Improving a minibinder against Protein yippee-like

The target was Protein yippee-like from jawed vertebrates: MVKVTKSKTFQAYLPNCHRTYSCVHCRAHLANHDELISKSFQGSQGRAYLFNSVVNVGCGPAEERVLLTGLHAVADIYCENCKTTLGWKYEHAFESSQKYKEGKFIIELAHMVKDNGWE

The starting design was a 65-residue helical minibinder: GPGSSEELKEAYKNFKRILEKLKKRLTPVQRKIIEEMEQDLKKLEGEEAYKLMAAILQIARDMLQ

Predicted structure:
């Protein structure tokens, strides 16, 4: 392979695509696997993943909730394209050991599919 | 608890040894995420420091799956 950058124009032929998660309803891209922080979360519909960043996601208003790990301010999130509910965004964590969650996004597995780059 | 400063230092040393091995297998994006949490860890003491160390190791392992 002489030039790796040319492989991006032939994504169907080279394994240089990001592993992505997409909305189960409309297949809008939501997150890259490289942005995954943790698989050890739980939402109302089952297991959930914590991501450092997401795309095509809208946020509702923040509300304070007492979670298993303490008081947090969270905002529900939804797919920007089709408006289906996805999970929540951590706006604030009141416990010091929980502050790594601030600004991070939870998406429940029930609302996403593995889309591209998974071999 | 009080007087556990030497235990925390030893725990941190072991944590760093394990984490550096895991970080070598991470992407640059994943490493940056881990390193931001390491900065948060430096601000903690006592039980909160142990909790975050455990969380960071589990997160790094999850990134590799």
């Amino acid at each position: 392979m002489v030039k790796v950058t040319k492989s991006k124009t032939f994504q169907a032929y080279l394994p240089n695509c990001h592993r992505t998660y997409s909305c189960v309803h409309c297949r809008a891209h939501l997150a890259n696997h490289d942005e995954l922080i943790s698989k050890s979360f739980q939402g109302s519909q089952g297991r959930a993943y914590l991501f450092n960043s997401v795309v095509n996601v809208g946020c509702g208003p923040a509300e304070e909730r007492v979670l298993l790990t303490g008081l947090h301010a969270v905002a529900d999130i939804y797919c920007e394209n089709c408006k289906t509910t996805l999970g929540w965004k951590y706006e604030h964590a009141f416990e010091s050991s929980q502050k790594y969650k601030e600004g991070k996004f939870i998406i429940e597995l029930a609302h996403m599919v593995k889309d591209n780059g998974w071999e | 608890g009080p007087g556990s400063s030497e235990e925390l230092k030893e725990a941190y040393k072991n944590f760093k040894r394990i984490l550096e091995k895991l970080k070598k297998r991470l992407t640059p994006v994943q490493r940056k995420i881990i390193e931001e949490m390491e900065q948060d860890l430096k601000k903690l003491e006592g039980e909160e420091a142990y909790k975050l160390m455990a969380a960071i190791l589990q997160i790094a392992r999850d990134m590799l799956q």

The site comprised two neighboring parts of the target. One was a loop running from Asp34 through Ile37 to Ser40, with Asn52 nearby. The other was a helical patch bearing Ser96, Ser97, Lys99 and Tyr100. The binder lay against them with its second and third helices. All structures and binding effects described here were computed, and none was measured in an experiment. Each step mutated the working design, meaning the best so far, which at first was the starting sequence.

The first step combined Ile33Asn and Glu48Tyr. In the binder's second helix, Ile33 rested against target Ile37 and Asn52. In the third, Glu48 hydrogen-bonded to target Ser97 and lay near the like charge of Glu95. Predicted affinity was much lower, and the pair was discarded. The variant could not be placed reliably on the target. A polar asparagine may have suited target Ile37 poorly, but the tyrosine could also have been responsible.

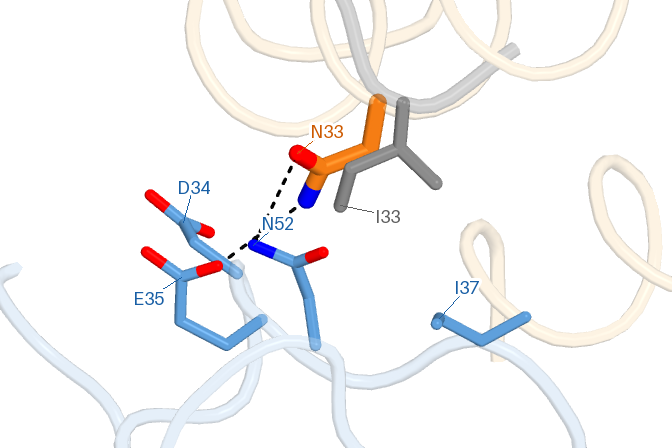
Ile33Asn is shown with the old side chain in gray, the new one in orange, and target Asp34, Glu35, Ile37 and Asn52 in blue. Here and below, any dashes link polar atoms that lie close in one sampled model; the discussion ignores those that don't recur across predictions.

Next, Glu48Gln removed the charge from the residue bonded to target Ser97. Predicted affinity was about the same, so glutamate stayed. The glutamine kept the Ser97 bonds, added one to target Glu95 and touched Ser96, while several contacts with the target loop disappeared. Any relief of charge repulsion may have been offset by those losses.

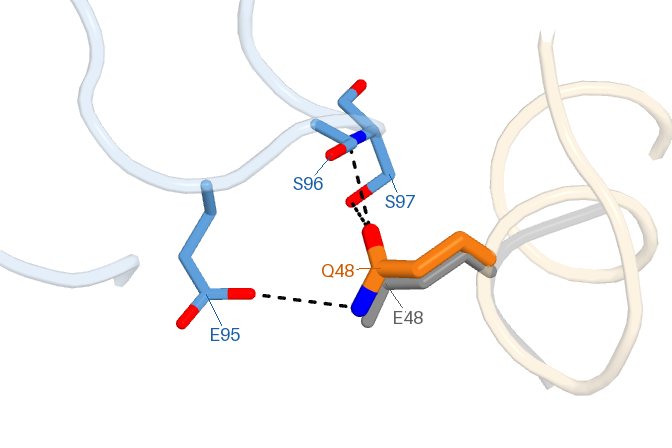
Glu48Gln is shown beside target Glu95, Ser96 and Ser97.

Gln65Met changed the binder's C-terminal residue, whose backbone hydrogen-bonded to target His33. It made little difference to predicted binding and was not kept. The methionine only grazed target Lys39, and the His33 bond was gone, suggesting that this bond contributed little.

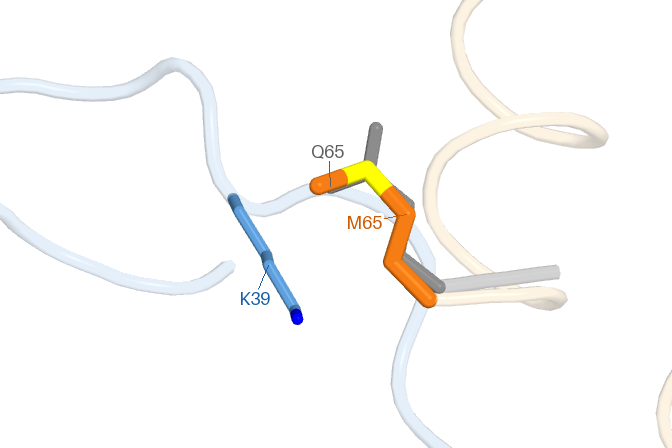
Gln65Met is shown near target Lys39.

Asp62Ile replaced a third-helix residue that lay against target Lys39 and hydrogen-bonded to its backbone. The mutation was predicted to weaken binding greatly and was dropped. No dependable bound arrangement emerged. A branched, nonpolar side chain may have been a poor match for the loop's polar backbone groups.

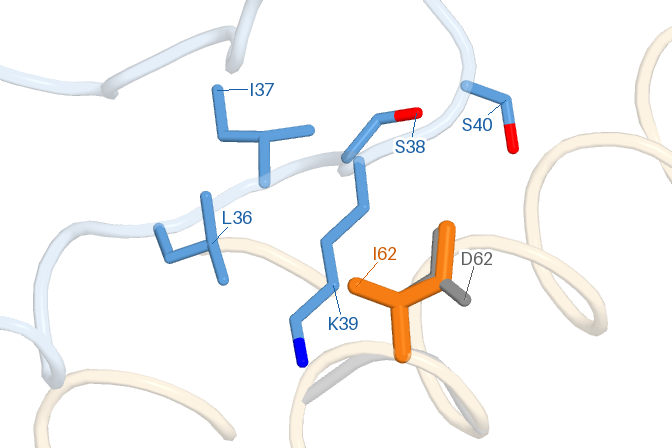
Asp62Ile is laid onto the earlier design's pose, beside target Leu36 through Ser40.

Gln30Lys put a positive charge on the second helix, where the glutamine touched target Asp34. Predicted affinity hardly moved, and the working design stood. The lysine also touched Asp34 but formed no salt bridge, a reminder that neighboring opposite charges do not always pair.

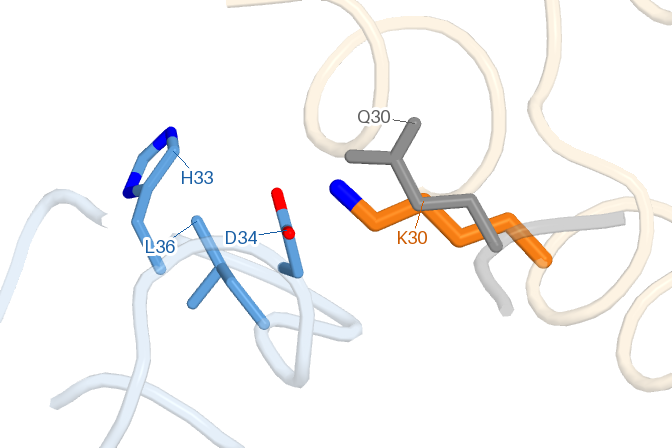
Gln30Lys is shown with target His33, Asp34 and Leu36.

Asp40Glu lengthened a second-helix side chain that only brushed target Lys99 and Tyr100. Predicted affinity was higher, and this variant became the working design. The glutamate made the same marginal contacts. Elsewhere, binder Val29 met target Asp34, while binder Asp62 and Gln65 lost their hydrogen bonds to the target. These contacts did not explain the gain, though glutamate generally favors a helix more than aspartate does.

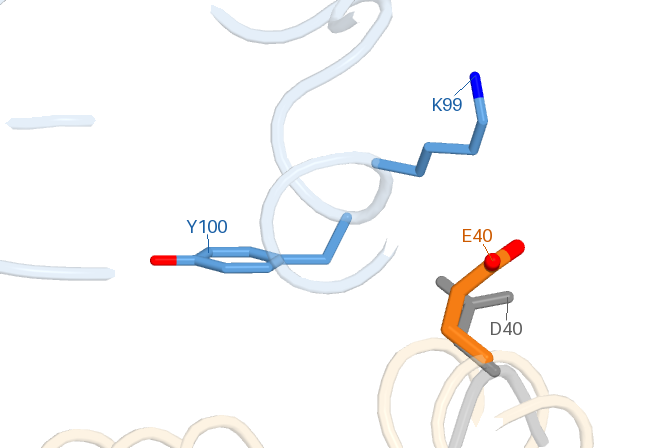
Asp40Glu is shown near target Lys99 and Tyr100.

With Glu40 in place, Ile59Val shortened a third-helix residue that sat against target Ile37 and Tyr100. This was predicted to weaken binding, so isoleucine was retained. The valine reached Ile37 but no longer Tyr100. Binder Asp62 gained hydrogen bonds to the target loop, which apparently did not make up for the lost nonpolar contact in this pose.

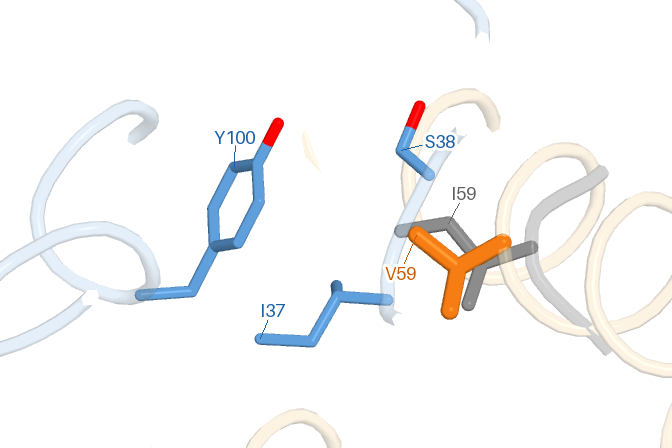
Ile59Val is shown with target Ile37, Ser38 and Tyr100.

The following step paired Glu48Lys with Gln65Ile. Binder Glu48 still bonded to target Ser97 near Glu95, while binder Gln65 now scarcely reached target His33. Predicted affinity fell sharply, and neither mutation was kept. There was no trustworthy model of the complex. Both positions had tolerated other residues, but either of these replacements, or their combination, could have caused the loss.

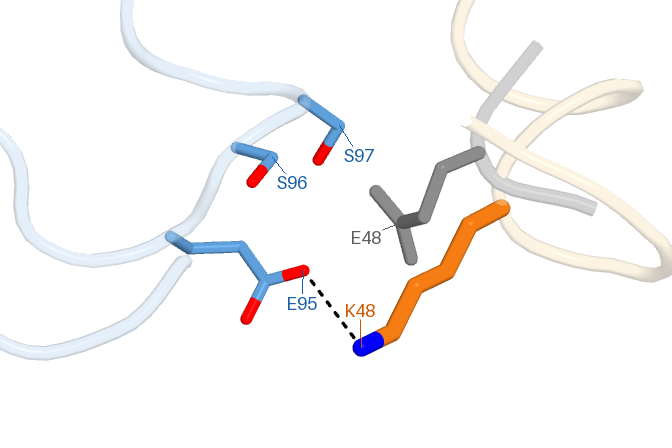
Glu48Lys is shown beside target Glu95, Ser96 and Ser97.

Leu52Val altered a third-helix residue that leaned on target Tyr100. Predicted affinity was lower, and leucine stayed. The valine touched target Ser97 instead of the aromatic ring. Its shorter reach probably left the helical patch less well covered, and valine is also less at home in a helix.

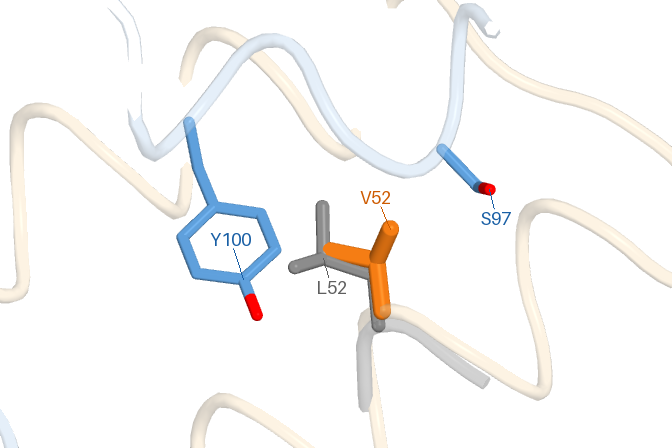
Leu52Val is shown with target Ser97 and Tyr100.

Leu52Val and Ile59Val were then made together. Both original residues contacted target Tyr100, and Ile59 also met target Ile37. The pair was predicted to weaken binding greatly and was rejected. Binder Val52 touched target Ser97 and binder Val59 touched target Ile37, leaving neither on Tyr100. The loss exceeded that of either mutation alone, consistent with a cumulative cost of uncovering the ring.

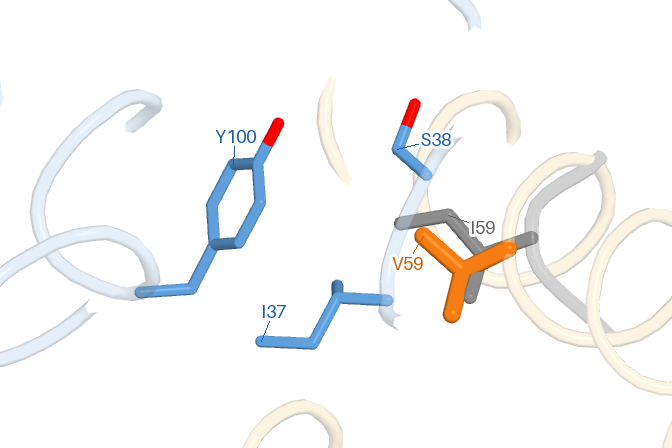
Ile59Val, made together with Leu52Val, is shown beside target Ile37, Ser38 and Tyr100.

Another step joined Thr27Gln and Ile33Tyr. Thr27, in a binder loop, skimmed target Asp34, while binder Ile33 nestled among target Glu35, Ile37 and Asn52. Predicted affinity was far lower, leaving the working design unchanged. The variant had no well-defined position on the target. Tyrosine may have been too bulky here, although its effect was not separated from that of Thr27Gln.

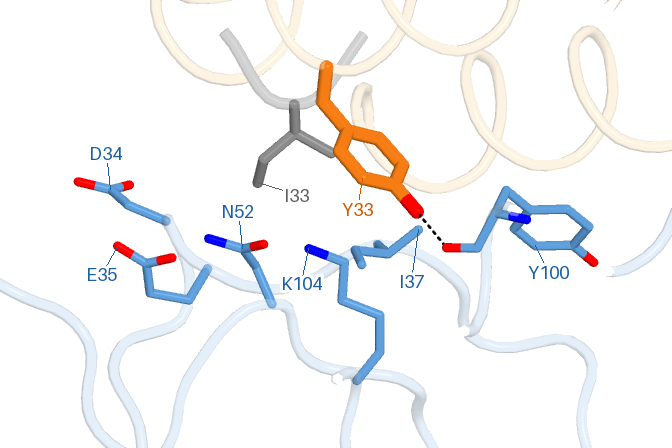
Ile33Tyr is shown among target Asp34, Glu35, Ile37, Asn52, Tyr100 and Lys104.

Ile33Val and Ile59Val each trimmed one carbon from a binder side chain. The first isoleucine contacted target Glu35, Ile37 and Asn52, and the second contacted target Ile37 and Tyr100. Together the mutations were predicted to strengthen binding, and both joined Glu40 in the working design.

The binder had shifted on the target. Both valines now reached target Tyr100, and Val33 also touched target Ile37. Binder Val29 took over the contacts with target Glu35 and Asn52, and binder Gln30 hydrogen-bonded to the backbone of target Ile37. Because Ile59Val alone had lowered predicted affinity, adding Ile33Val made the difference, perhaps by letting the helices settle into a new fit. Ile33Val was not tried by itself.

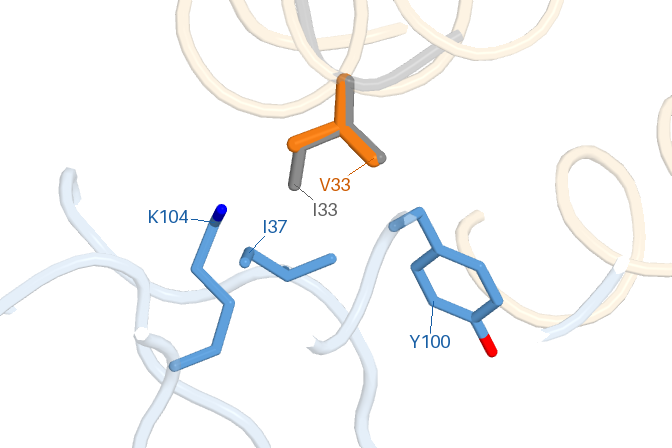
Ile33Val is shown with the old binder laid onto the new pose, near target Ile37, Tyr100 and Lys104.

Met37Phe introduced a ring into the second helix, where methionine lay against target Tyr100. Predicted affinity dropped steeply, so methionine was retained. The phenylalanine still touched Tyr100, but binder Leu52 lost target Ser97 and binder Asp62 lost target Ser40. The rigid ring may have disturbed a fit that the flexible methionine allowed.

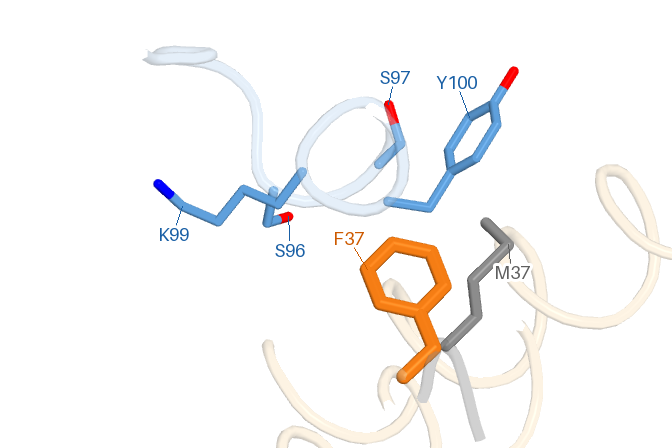
Met37Phe is shown with target Ser96, Ser97, Lys99 and Tyr100.

Leu44His changed a binder loop residue that had touched target Ser96 before the shift but now had no steady partner. Predicted affinity was higher, and His44 entered the working design. The histidine hydrogen-bonded to target Ser96, and binder Glu40 and Leu52 also came against that serine. Binder Glu36 formed a salt bridge with target Lys104. Giving the serine a polar partner probably helped anchor this end of the interface.

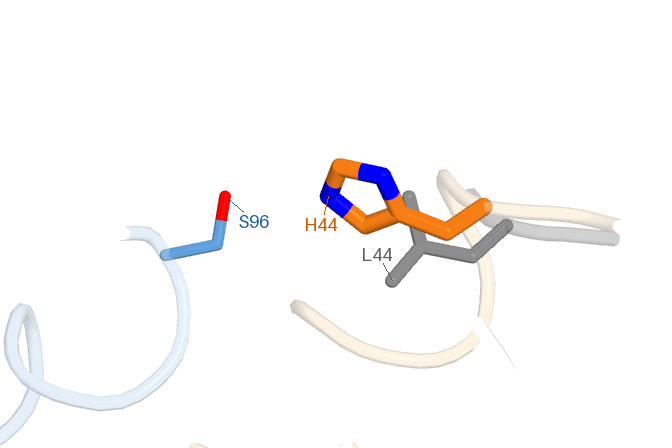
Leu44His is shown beside target Ser96.

Met63Thr replaced a residue near the end of the third helix that rested on target Ile37. It was predicted to weaken binding severely and was set aside. The threonine made only glancing contact with target Ile37 and Ser38. It was probably too short and polar to cover the isoleucine as methionine had.

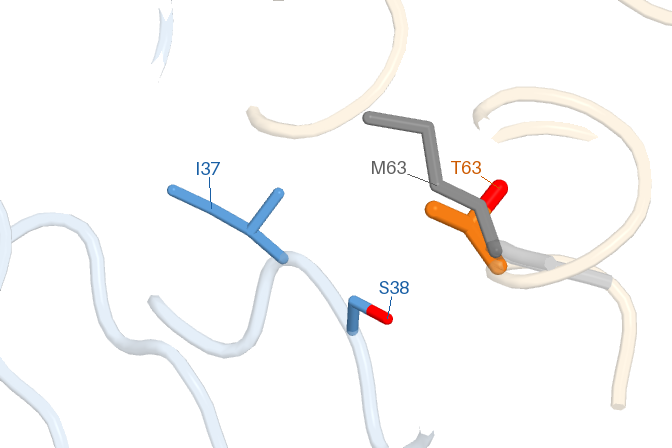
Met63Thr is shown with target Ile37 and Ser38.

Val33Ile and Met37Leu were tried together in the second helix, where Val33 touched target Ile37 and Tyr100, and binder Met37 touched the same tyrosine. Predicted affinity was much lower, and the pair was not adopted. Both new residues kept those partners, yet the salt bridge to target Lys104 vanished, as did the contacts of binder Glu40 and His44 with target Ser96. Altered side-chain shapes may have displaced that part of the binder, but neither mutation could be blamed individually.

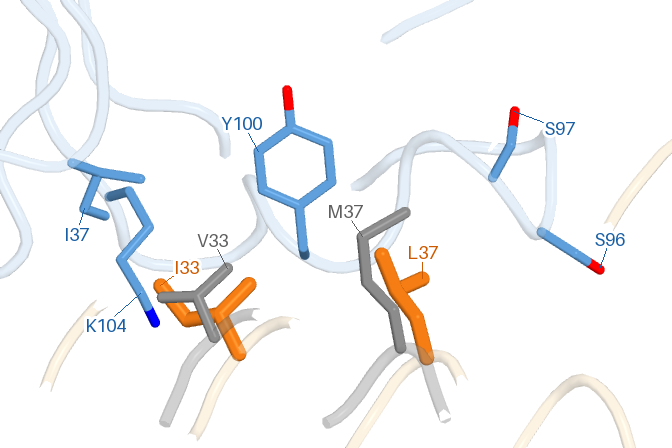
Val33Ile and Met37Leu are shown with target Ile37, Ser96, Ser97, Tyr100 and Lys104.

The best design overall carried Ile33Val, Asp40Glu, Leu44His and Ile59Val. Its predicted affinity was much higher than that of the starting design, and its interface was modelled with confidence.

Its sequence was: GPGSSEELKEAYKNFKRILEKLKKRLTPVQRKVIEEMEQELKKHEGEEAYKLMAAILQVARDMLQ

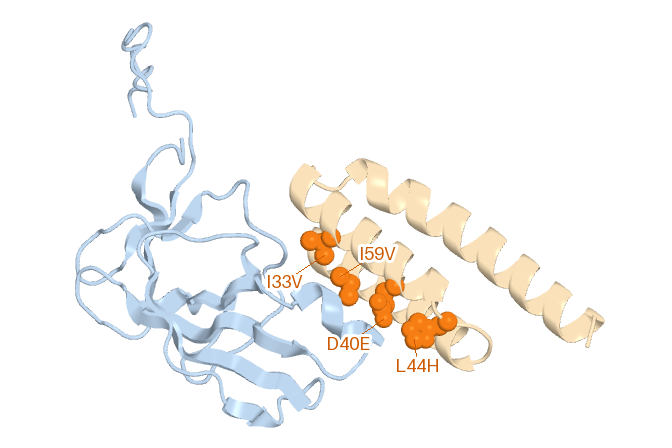
The whole final complex is shown with the target in pale blue, the binder in pale orange and the side chains that differ from the start as orange spheres.

Against this target, the predictions favored a closely fitted nonpolar surface over target Ile37 and Tyr100, supplied by binder Val33, Met37, Val59 and Met63. The small valines at 33 and 59 were favored as a pair, and long, flexible methionines at 37 and 63. Leucine was preferred to valine at binder position 52 and ended up against target Ser96 and Ser97.

Around that core, the favored design offered polar partners: His44 for target Ser96, Glu36 for target Lys104, and Gln30 for the backbone of target Ile37. Binder Val29 covered target Glu35 and Asn52. Glutamate was preferred to aspartate at binder position 40, and aspartate to isoleucine at 62.

The predictions disfavored phenylalanine at binder position 37, threonine at 63, and shortening 59 while 33 remained isoleucine. Asparagine or tyrosine at 33, tyrosine or lysine at 48, and leucine at 37 also called for caution, though each appeared only alongside another mutation. Keeping a side chain's own contacts was not enough, and the predictions favored shapes that also let the rest of the interface stay seated.